Researcher: The target is a dinitrogenase iron-molybdenum cofactor biosynthesis domain-containing protein from Thiospirochaeta perfilievii, possibly a single domain of it: MRSKDLESFKICIGTNDNRSIANTHLGDTSFFNIYELYNNQEFKFVKQIVNSSKDMDHSKEDKMRSIIRLIGDVEVLVSKQKSPNFIKISQKTKYLPIIVKADTLDSVIEIIGRSFTEIYKSIGTMDIILDF

The starting design is a 94-residue minibinder: SDDLILLRDPKKIMERPDLLAMYVIERIEDELERRGKKEEVKFMEKVAEAVEREENVEKIRRILKVAKRILKGLKGGKPFSEEDRRELERIIAE

This is the structural model for those sequences.
Amino acid sequence: MRSKDLESFKICIGTNDNRSIANTHLGDTSFFNIYELYNNQEFKFVKQIVNSSKDMDHSKEDKMRSIIRLIGDVEVLVSKQKSPNFIKISQKTKYLPIIVKADTLDSVIEIIGRSFTEIYKSIGTMDIILDF
Amino acid sequence: SDDLILLRDPKKIMERPDLLAMYVIERIEDELERRGKKEEVKFMEKVAEAVEREENVEKIRRILKVAKRILKGLKGGKPFSEEDRRELERIIAE
């Protein structure tokens, strides 16, 4: 089978400088870079989205809805930060939130590519309520 | 590995006190928002910020224990306790 039949998914990475993954919450991040990753560890840049909601005085829920509208049909959201709002994404949306320990967009893409199969299996799974 | 965490993997969340604390805090905030308790939500956001920056696992476990107690009380219809707030403040200040 060739790349046209290869499994793939789209990821969204926030960035303020088009080189580094942003260390800000997605709502406060200047750009959203969209990539498509393939099951052979190749990827392509799809587009960059300007976060028009960054400077608006919105509730946390309103900002999340605005970001979802801007980003659209990606499968995965990537962040450096663990936060209640990022965890809320796994509870309220179909996006799969992933936390990475990496600084550059290239290293983030490499890390995600190495874990392609695990991530692909997790896309579209139901939210899990932890019993503790 | 440590360089990637799926937030829908319950094993990954349950085995890391920092992620479990964030999950519990999110549940607390959701309940407090439903009740219109905005100041308590702001306080829990400060707790979340402290956990995010904290490297001492024992300190995170202590925060998690109090957070679990708060969530259990809220789900049982109890208000957010001032005693629990003060305990969290003491732990964070250490």

What does the site look like?

Modeller: The structures and binding effects here are all computed, so they are informed guesses rather than measurements. The binder's strand pairs with the target's backbone around I99. Its second helix lies across target P84, L130 and F132, with acidic side chains facing target lysines K82, K88 and K92.

Researcher: Each round changes the incumbent, the best design so far. Does L7I/V24I improve recognition of the target?

Modeller: No, predicted recognition worsens. Just past the binder's strand, residue 7 keeps its backbone bond to target P97 but trades target F86 for I87 and S90. Binder residue 24 still meets target F132. Isoleucine's earlier branch may fit position 7 less well, though neither change is isolated.

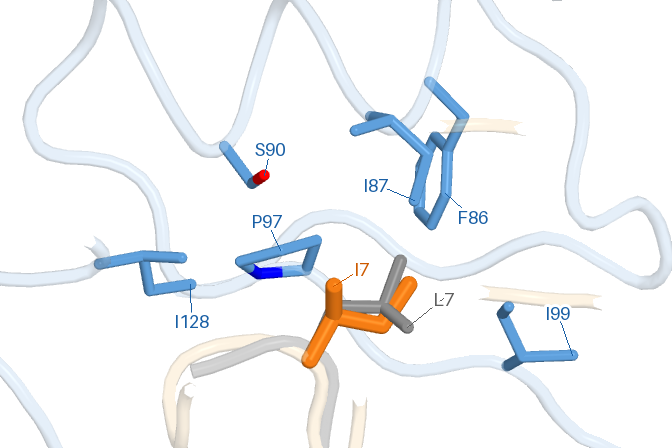
L7I, with the old side chain gray, the new one orange, and target residues including F86, I87, P97 and I99 blue. These views use one predicted model apiece and draw its polar contacts as dashes; the text counts only contacts that most of the models share.

Researcher: Is M22Y predicted to improve on the incumbent?

Modeller: Yes, an improvement, and it is kept. In the binder's second helix, methionine lay against target K82 and P84. Tyrosine covers target S83, P84 and I87 and hydrogen-bonds to the K82 backbone. A broad ring with a polar tip probably suits this mix of nonpolar surface and exposed backbone.

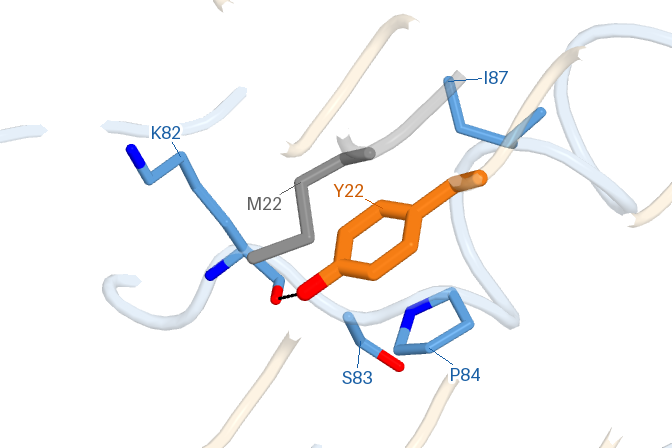
M22Y beside target K82, S83, P84 and I87.

Researcher: Does L19M/V24F/E52L gain or lose affinity?

Modeller: It loses a great deal of predicted affinity. Binder L19 touched target K82, V24 touched target F132, and E52 hydrogen-bonded to target H25, which a leucine side chain cannot do. The variant cannot be placed reliably, so the cause stays open.

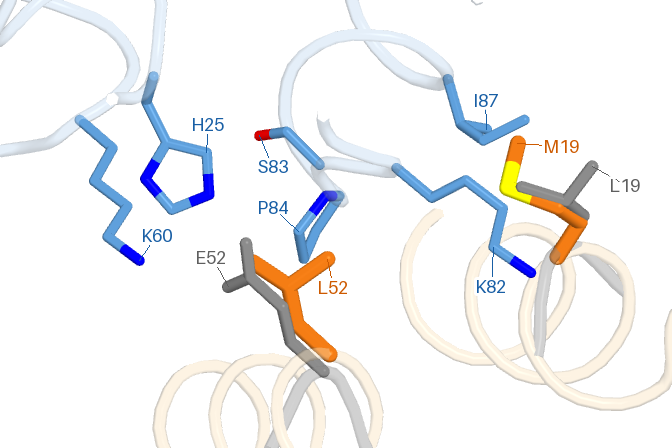
E52L and L19M laid onto the earlier design's pose, near target H25, K82 and P84.

Researcher: Would L6Y/L71I be a step backward?

Modeller: Yes, modelled binding worsens sharply. The binder's strand residue L6 sat against target L96, E118 and S122, and L71, in its fourth helix, against target F132. Tyrosine might crowd the strand, but no trustworthy arrangement emerges to show it.

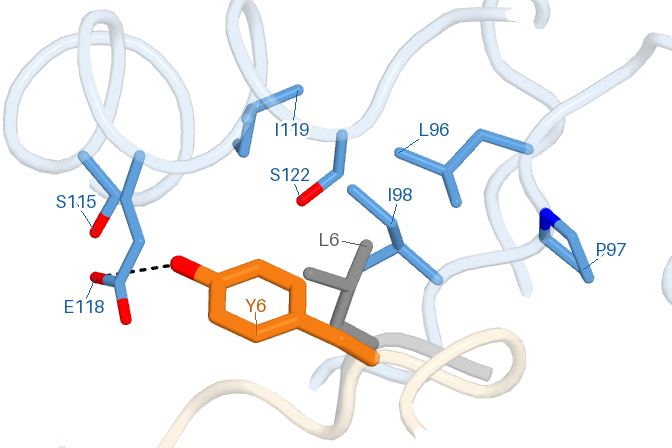
L6Y among target L96, I98, E118 and S122.

Researcher: Might L7G/Y23F bind more poorly?

Modeller: Yes, far poorer binding is expected. Glycine removes the side chain that rested on target F86, P97 and I99 and loosens the backbone. Phenylalanine lacks the hydroxyl with which binder Y23 could bond to the backbone of target L130. Either loss could matter, and the variant's placement is uncertain.

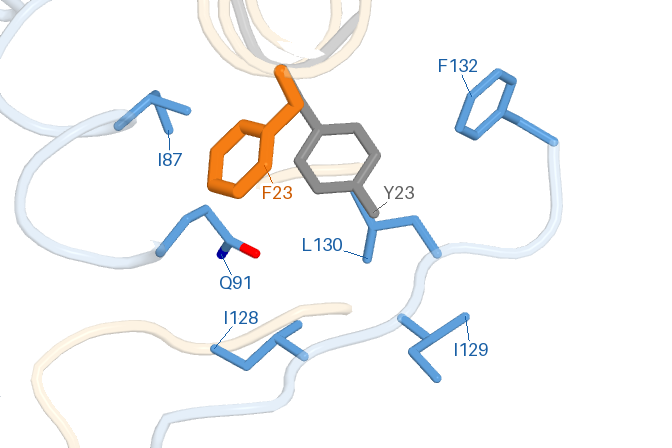
Y23F laid onto the earlier design's pose, near target I87, Q91, L130 and F132.

Researcher: Does D3E/A48F confer better recognition?

Modeller: No, computed recognition is much worse. Binder loop residue 3 keeps its contacts and adds a salt bridge to target R114. In the third helix, binder A48 sat against target P84, whereas phenylalanine meets target R65 and the binder shifts. I suspect the ring is too bulky for that spot.

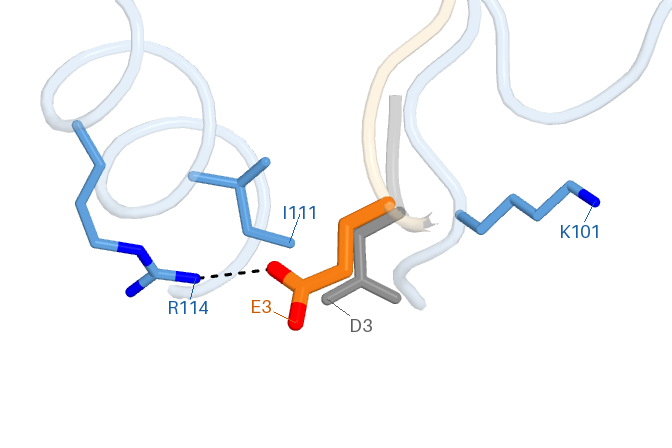
D3E beside target K101, I111 and R114.

Researcher: Is E26D an improvement on the incumbent?

Modeller: Yes, a predicted improvement, and it carries forward. This second-helix residue keeps its salt bridge to target K92 and stops leaning on target K88. A shorter acid may hold the bridge with less loss of flexibility, although the contacts do not clearly explain the gain.

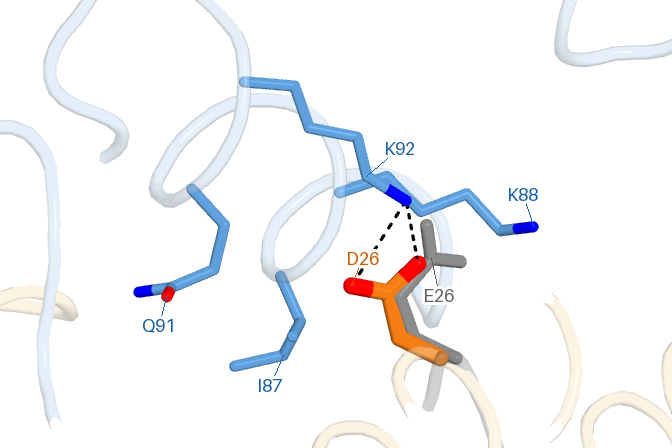
E26D near target I87, K88, Q91 and K92.

Researcher: Does Y22N gain or lose affinity?

Modeller: It is predicted to lose heavily. Tyrosine covered target S83, P84 and I87, while asparagine only grazes the latter two. A small polar group apparently cannot replace the ring's surface.

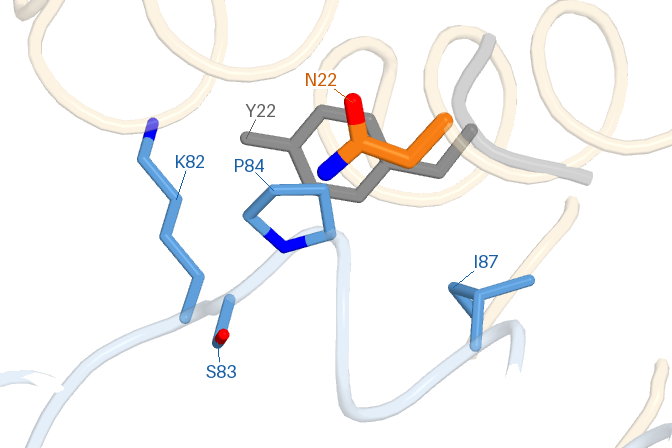
Y22N beside target K82, S83, P84 and I87.

Researcher: Would E29Q set the binder back?

Modeller: No, the prediction is more like standing still, so E29 stays. Its salt bridge from the second helix to target K88 becomes a hydrogen bond, suggesting that a neutral polar partner is enough here.

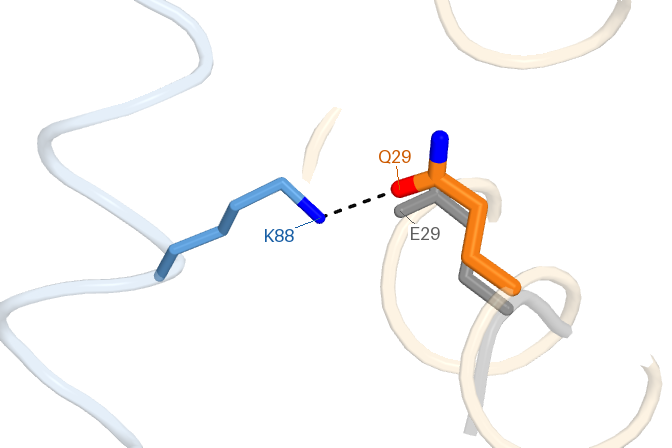
E29Q facing target K88.

Researcher: Might D2E/E52A be expected to bind more weakly?

Modeller: Yes, much weaker binding is expected. Binder residue 2 only brushes target K101 in either form. At binder position 52, in the third helix, alanine still touches target P84 but loses the hydrogen bond to target H25. That loss seems the likelier cause.

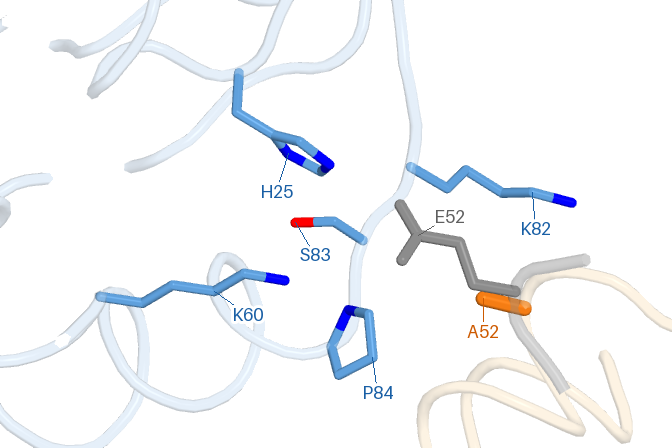
E52A near target H25, S83 and P84.

Researcher: Does D30E improve recognition?

Modeller: No, predicted recognition is about the same, and D30 stays. Either acid reaches from the second helix to form a salt bridge with target K92, so length seems to matter little here.

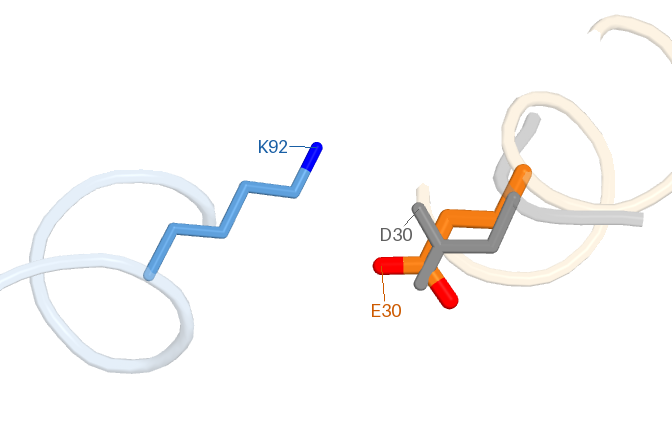
D30E facing target K92.

Researcher: Is D3E/R27K predicted to beat the incumbent?

Modeller: Yes, it is an improvement, and both changes are kept. Binder residue 3 retains its contacts with target K101, I111 and R114. In the second helix, binder R27 sat near the like-charged target K92, whereas lysine merely skims target Q91. Binder E45 also gains a salt bridge to target K88. Reduced repulsion is plausible, though not isolated. Since D3E is tolerated here, suspicion for the earlier loss falls further on A48F.

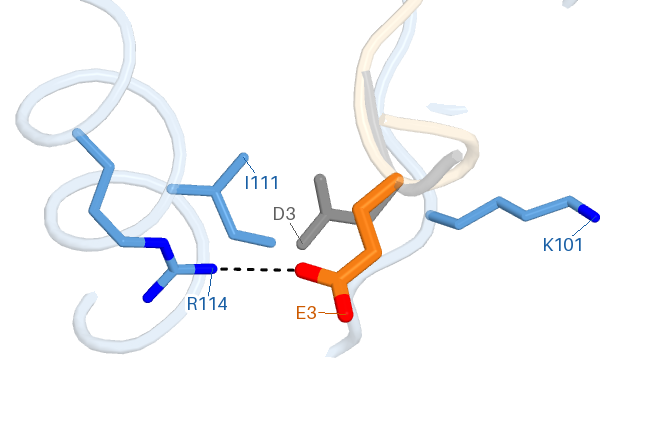
D3E with target K101, I111 and R114.

Researcher: Does K38E gain or lose affinity?

Modeller: Neither; modelled affinity is conserved, and the incumbent stands. This third-helix position has no lasting contact with the target with either charge, which probably explains the indifference.

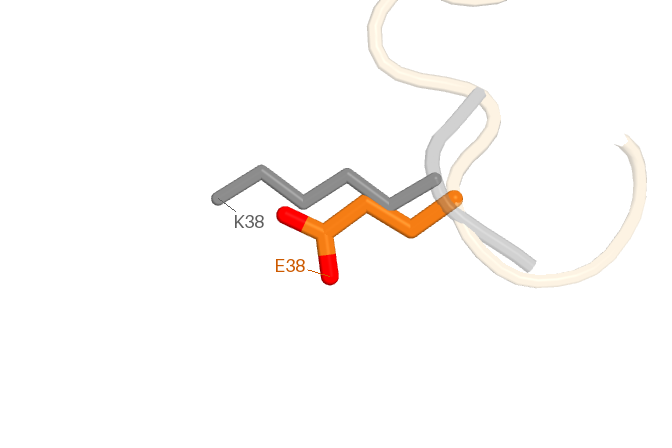
K38E, with no target residue close enough to draw.

Researcher: Would Y22S be a step backward?

Modeller: Yes, predicted binding falls a long way. Serine touches target I87 but gives up the packing against target K82, S83 and P84 and the hydrogen bond to the K82 backbone. As with asparagine, it seems too small to cover this patch.

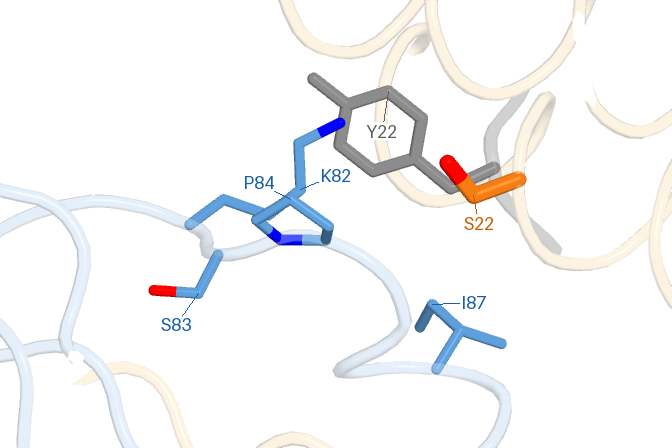
Y22S beside target K82, S83, P84 and I87.

Researcher: Might L7P/E45N bind more poorly?

Modeller: Yes, far poorer binding is expected. Proline touches target I87 and P97 but loses F86, I99 and the hydrogen bond to S90, and neighbouring binder L6 loses packing too. Its rigid ring and missing backbone NH may distort the strand's end. Meanwhile, binder residue 45 escapes the like-charged target E61 but loses its salt bridge to target K88, so both changes could contribute.

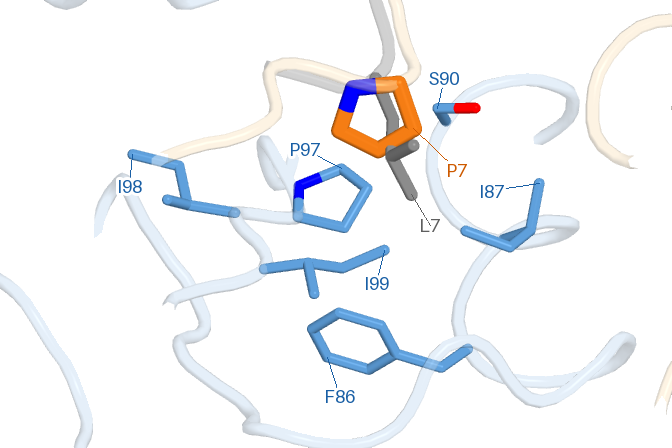
L7P among target F86, I87, S90, P97 and I99.

Researcher: Does R16N/E40D/R61E confer improved recognition?

Modeller: Yes, computed recognition improves, and all three are kept. Binder loop residue R16 had no steady partner, whereas asparagine hydrogen-bonds to target K82. A neutral amide plausibly suits that lysine better than another positive charge. Binder positions 40 and 61, in the third and fourth helices, make no steady target contact before or after, but an indirect contribution is possible.

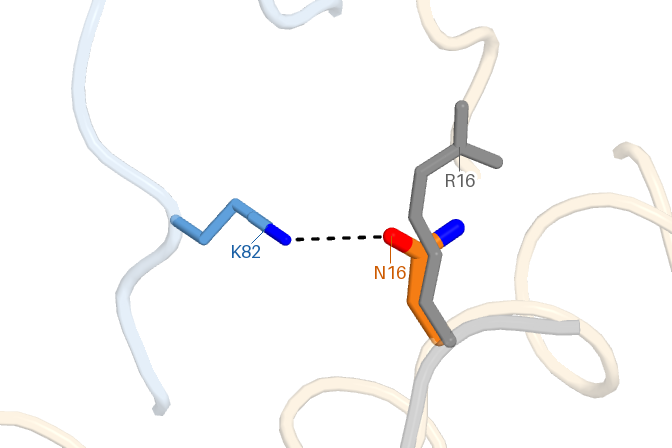
R16N beside target K82.

Researcher: Is E45D/E52L/K68M an improvement on the incumbent?

Modeller: No, it is predicted to be a large step backward. The shorter acid at binder position 45 loses its bridge to target K88. Leucine at 52 adds packing against target I87 but forfeits the bond to target H25. Methionine at 68, in the fourth helix, hardly reaches target F132, where lysine rested. New nonpolar contact apparently fails to offset these combined losses.

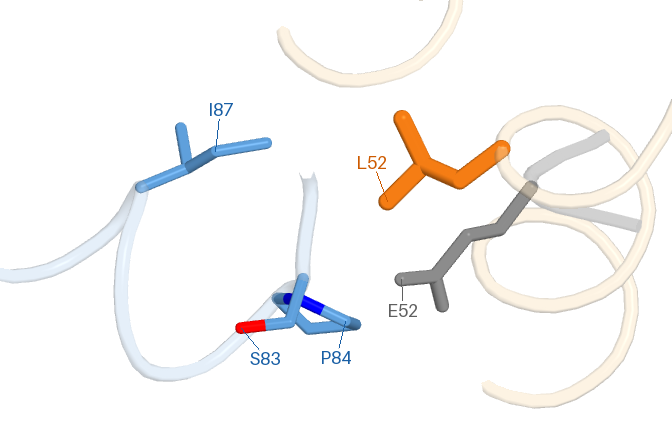
E52L near target S83, P84 and I87, with the old binder laid onto the new pose.

Researcher: Does L4M gain or lose affinity?

Modeller: Neither; predicted affinity holds, and L4 stays. On the binder's strand, methionine keeps target I98 and I111 and exchanges I112 for S115 and I119. This largely hydrophobic patch seems to accept either shape.

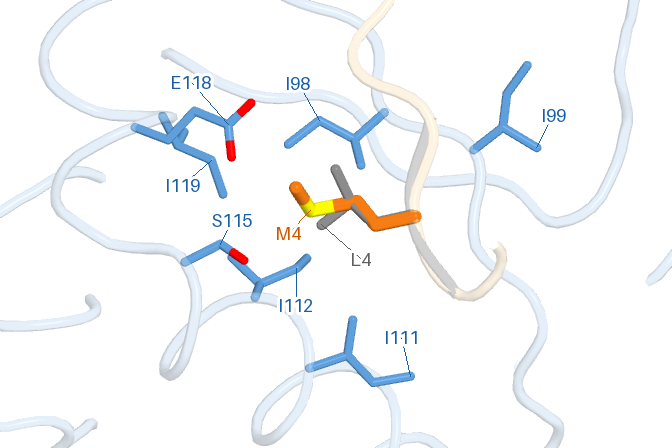
L4M among target I98, I111, I112, S115 and I119.

Researcher: Would L20Y be a step backward?

Modeller: No, modelled binding stays about level, and the change is not kept. In the second helix, leucine only grazed target L130 and F132. Tyrosine settles against L130, but binder Y23 loses target F132, so the effects may cancel.

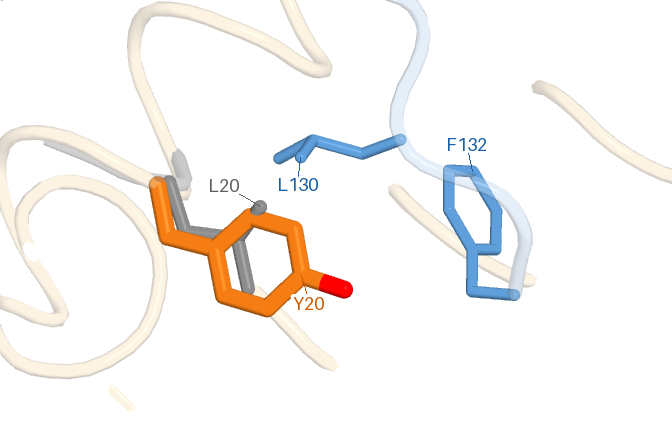
L20Y near target L130 and F132.

Researcher: Which design comes out best overall?

Modeller: The one carrying D3E/R16N/M22Y/E26D/R27K/E40D/R61E. It is predicted to bind far better than the start, with a confidently modelled interface: SDELILLRDPKKIMENPDLLAYYVIDKIEDELERRGKKEDVKFMEKVAEAVEREENVEKIERILKVAKRILKGLKGGKPFSEEDRRELERIIAE

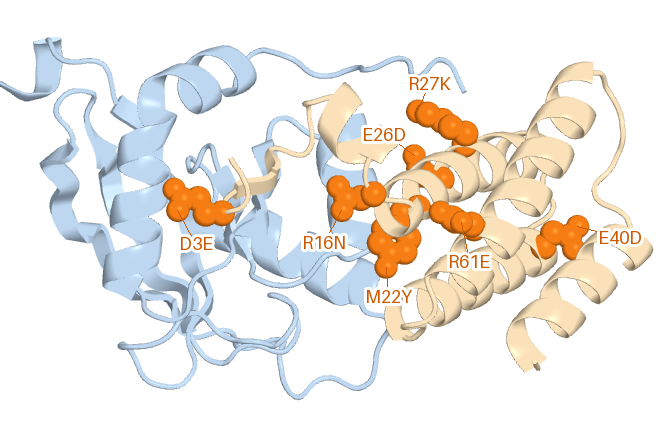
The whole final complex, with the target pale blue, the binder pale orange and the side chains that differ from the start as orange spheres.

Researcher: What does this target want from a binder?

Modeller: The predictions favor a strand paired with the target's backbone from P97 to K101 and lined with aliphatic side chains: leucine or methionine at binder position 4, and leucine at 6 and 7. Next to these, binder R8 bonds to the target's backbone around T93 to Y95, though no round varies it.

In the binder's second helix, the clearest preference is for tyrosine at 22, spread over target K82 to P84 and I87, while binder Y23 and V24 cover the patch formed by target L130 and F132. The target's lysines appear to favor acidic or neutral polar partners: aspartate at binder 26, either acid at 30, glutamate or glutamine at 29, and probably asparagine at 16. In the third helix, the predictions lean toward a small residue at 48 and a glutamate at 52 that reaches target H25.

They argue most directly against small polar residues at binder 22. From combined changes, and so less firmly, they also discourage glycine or proline at 7, bulky rings at 6 or 48, nonpolar residues at 52, and positive charge close to target K92.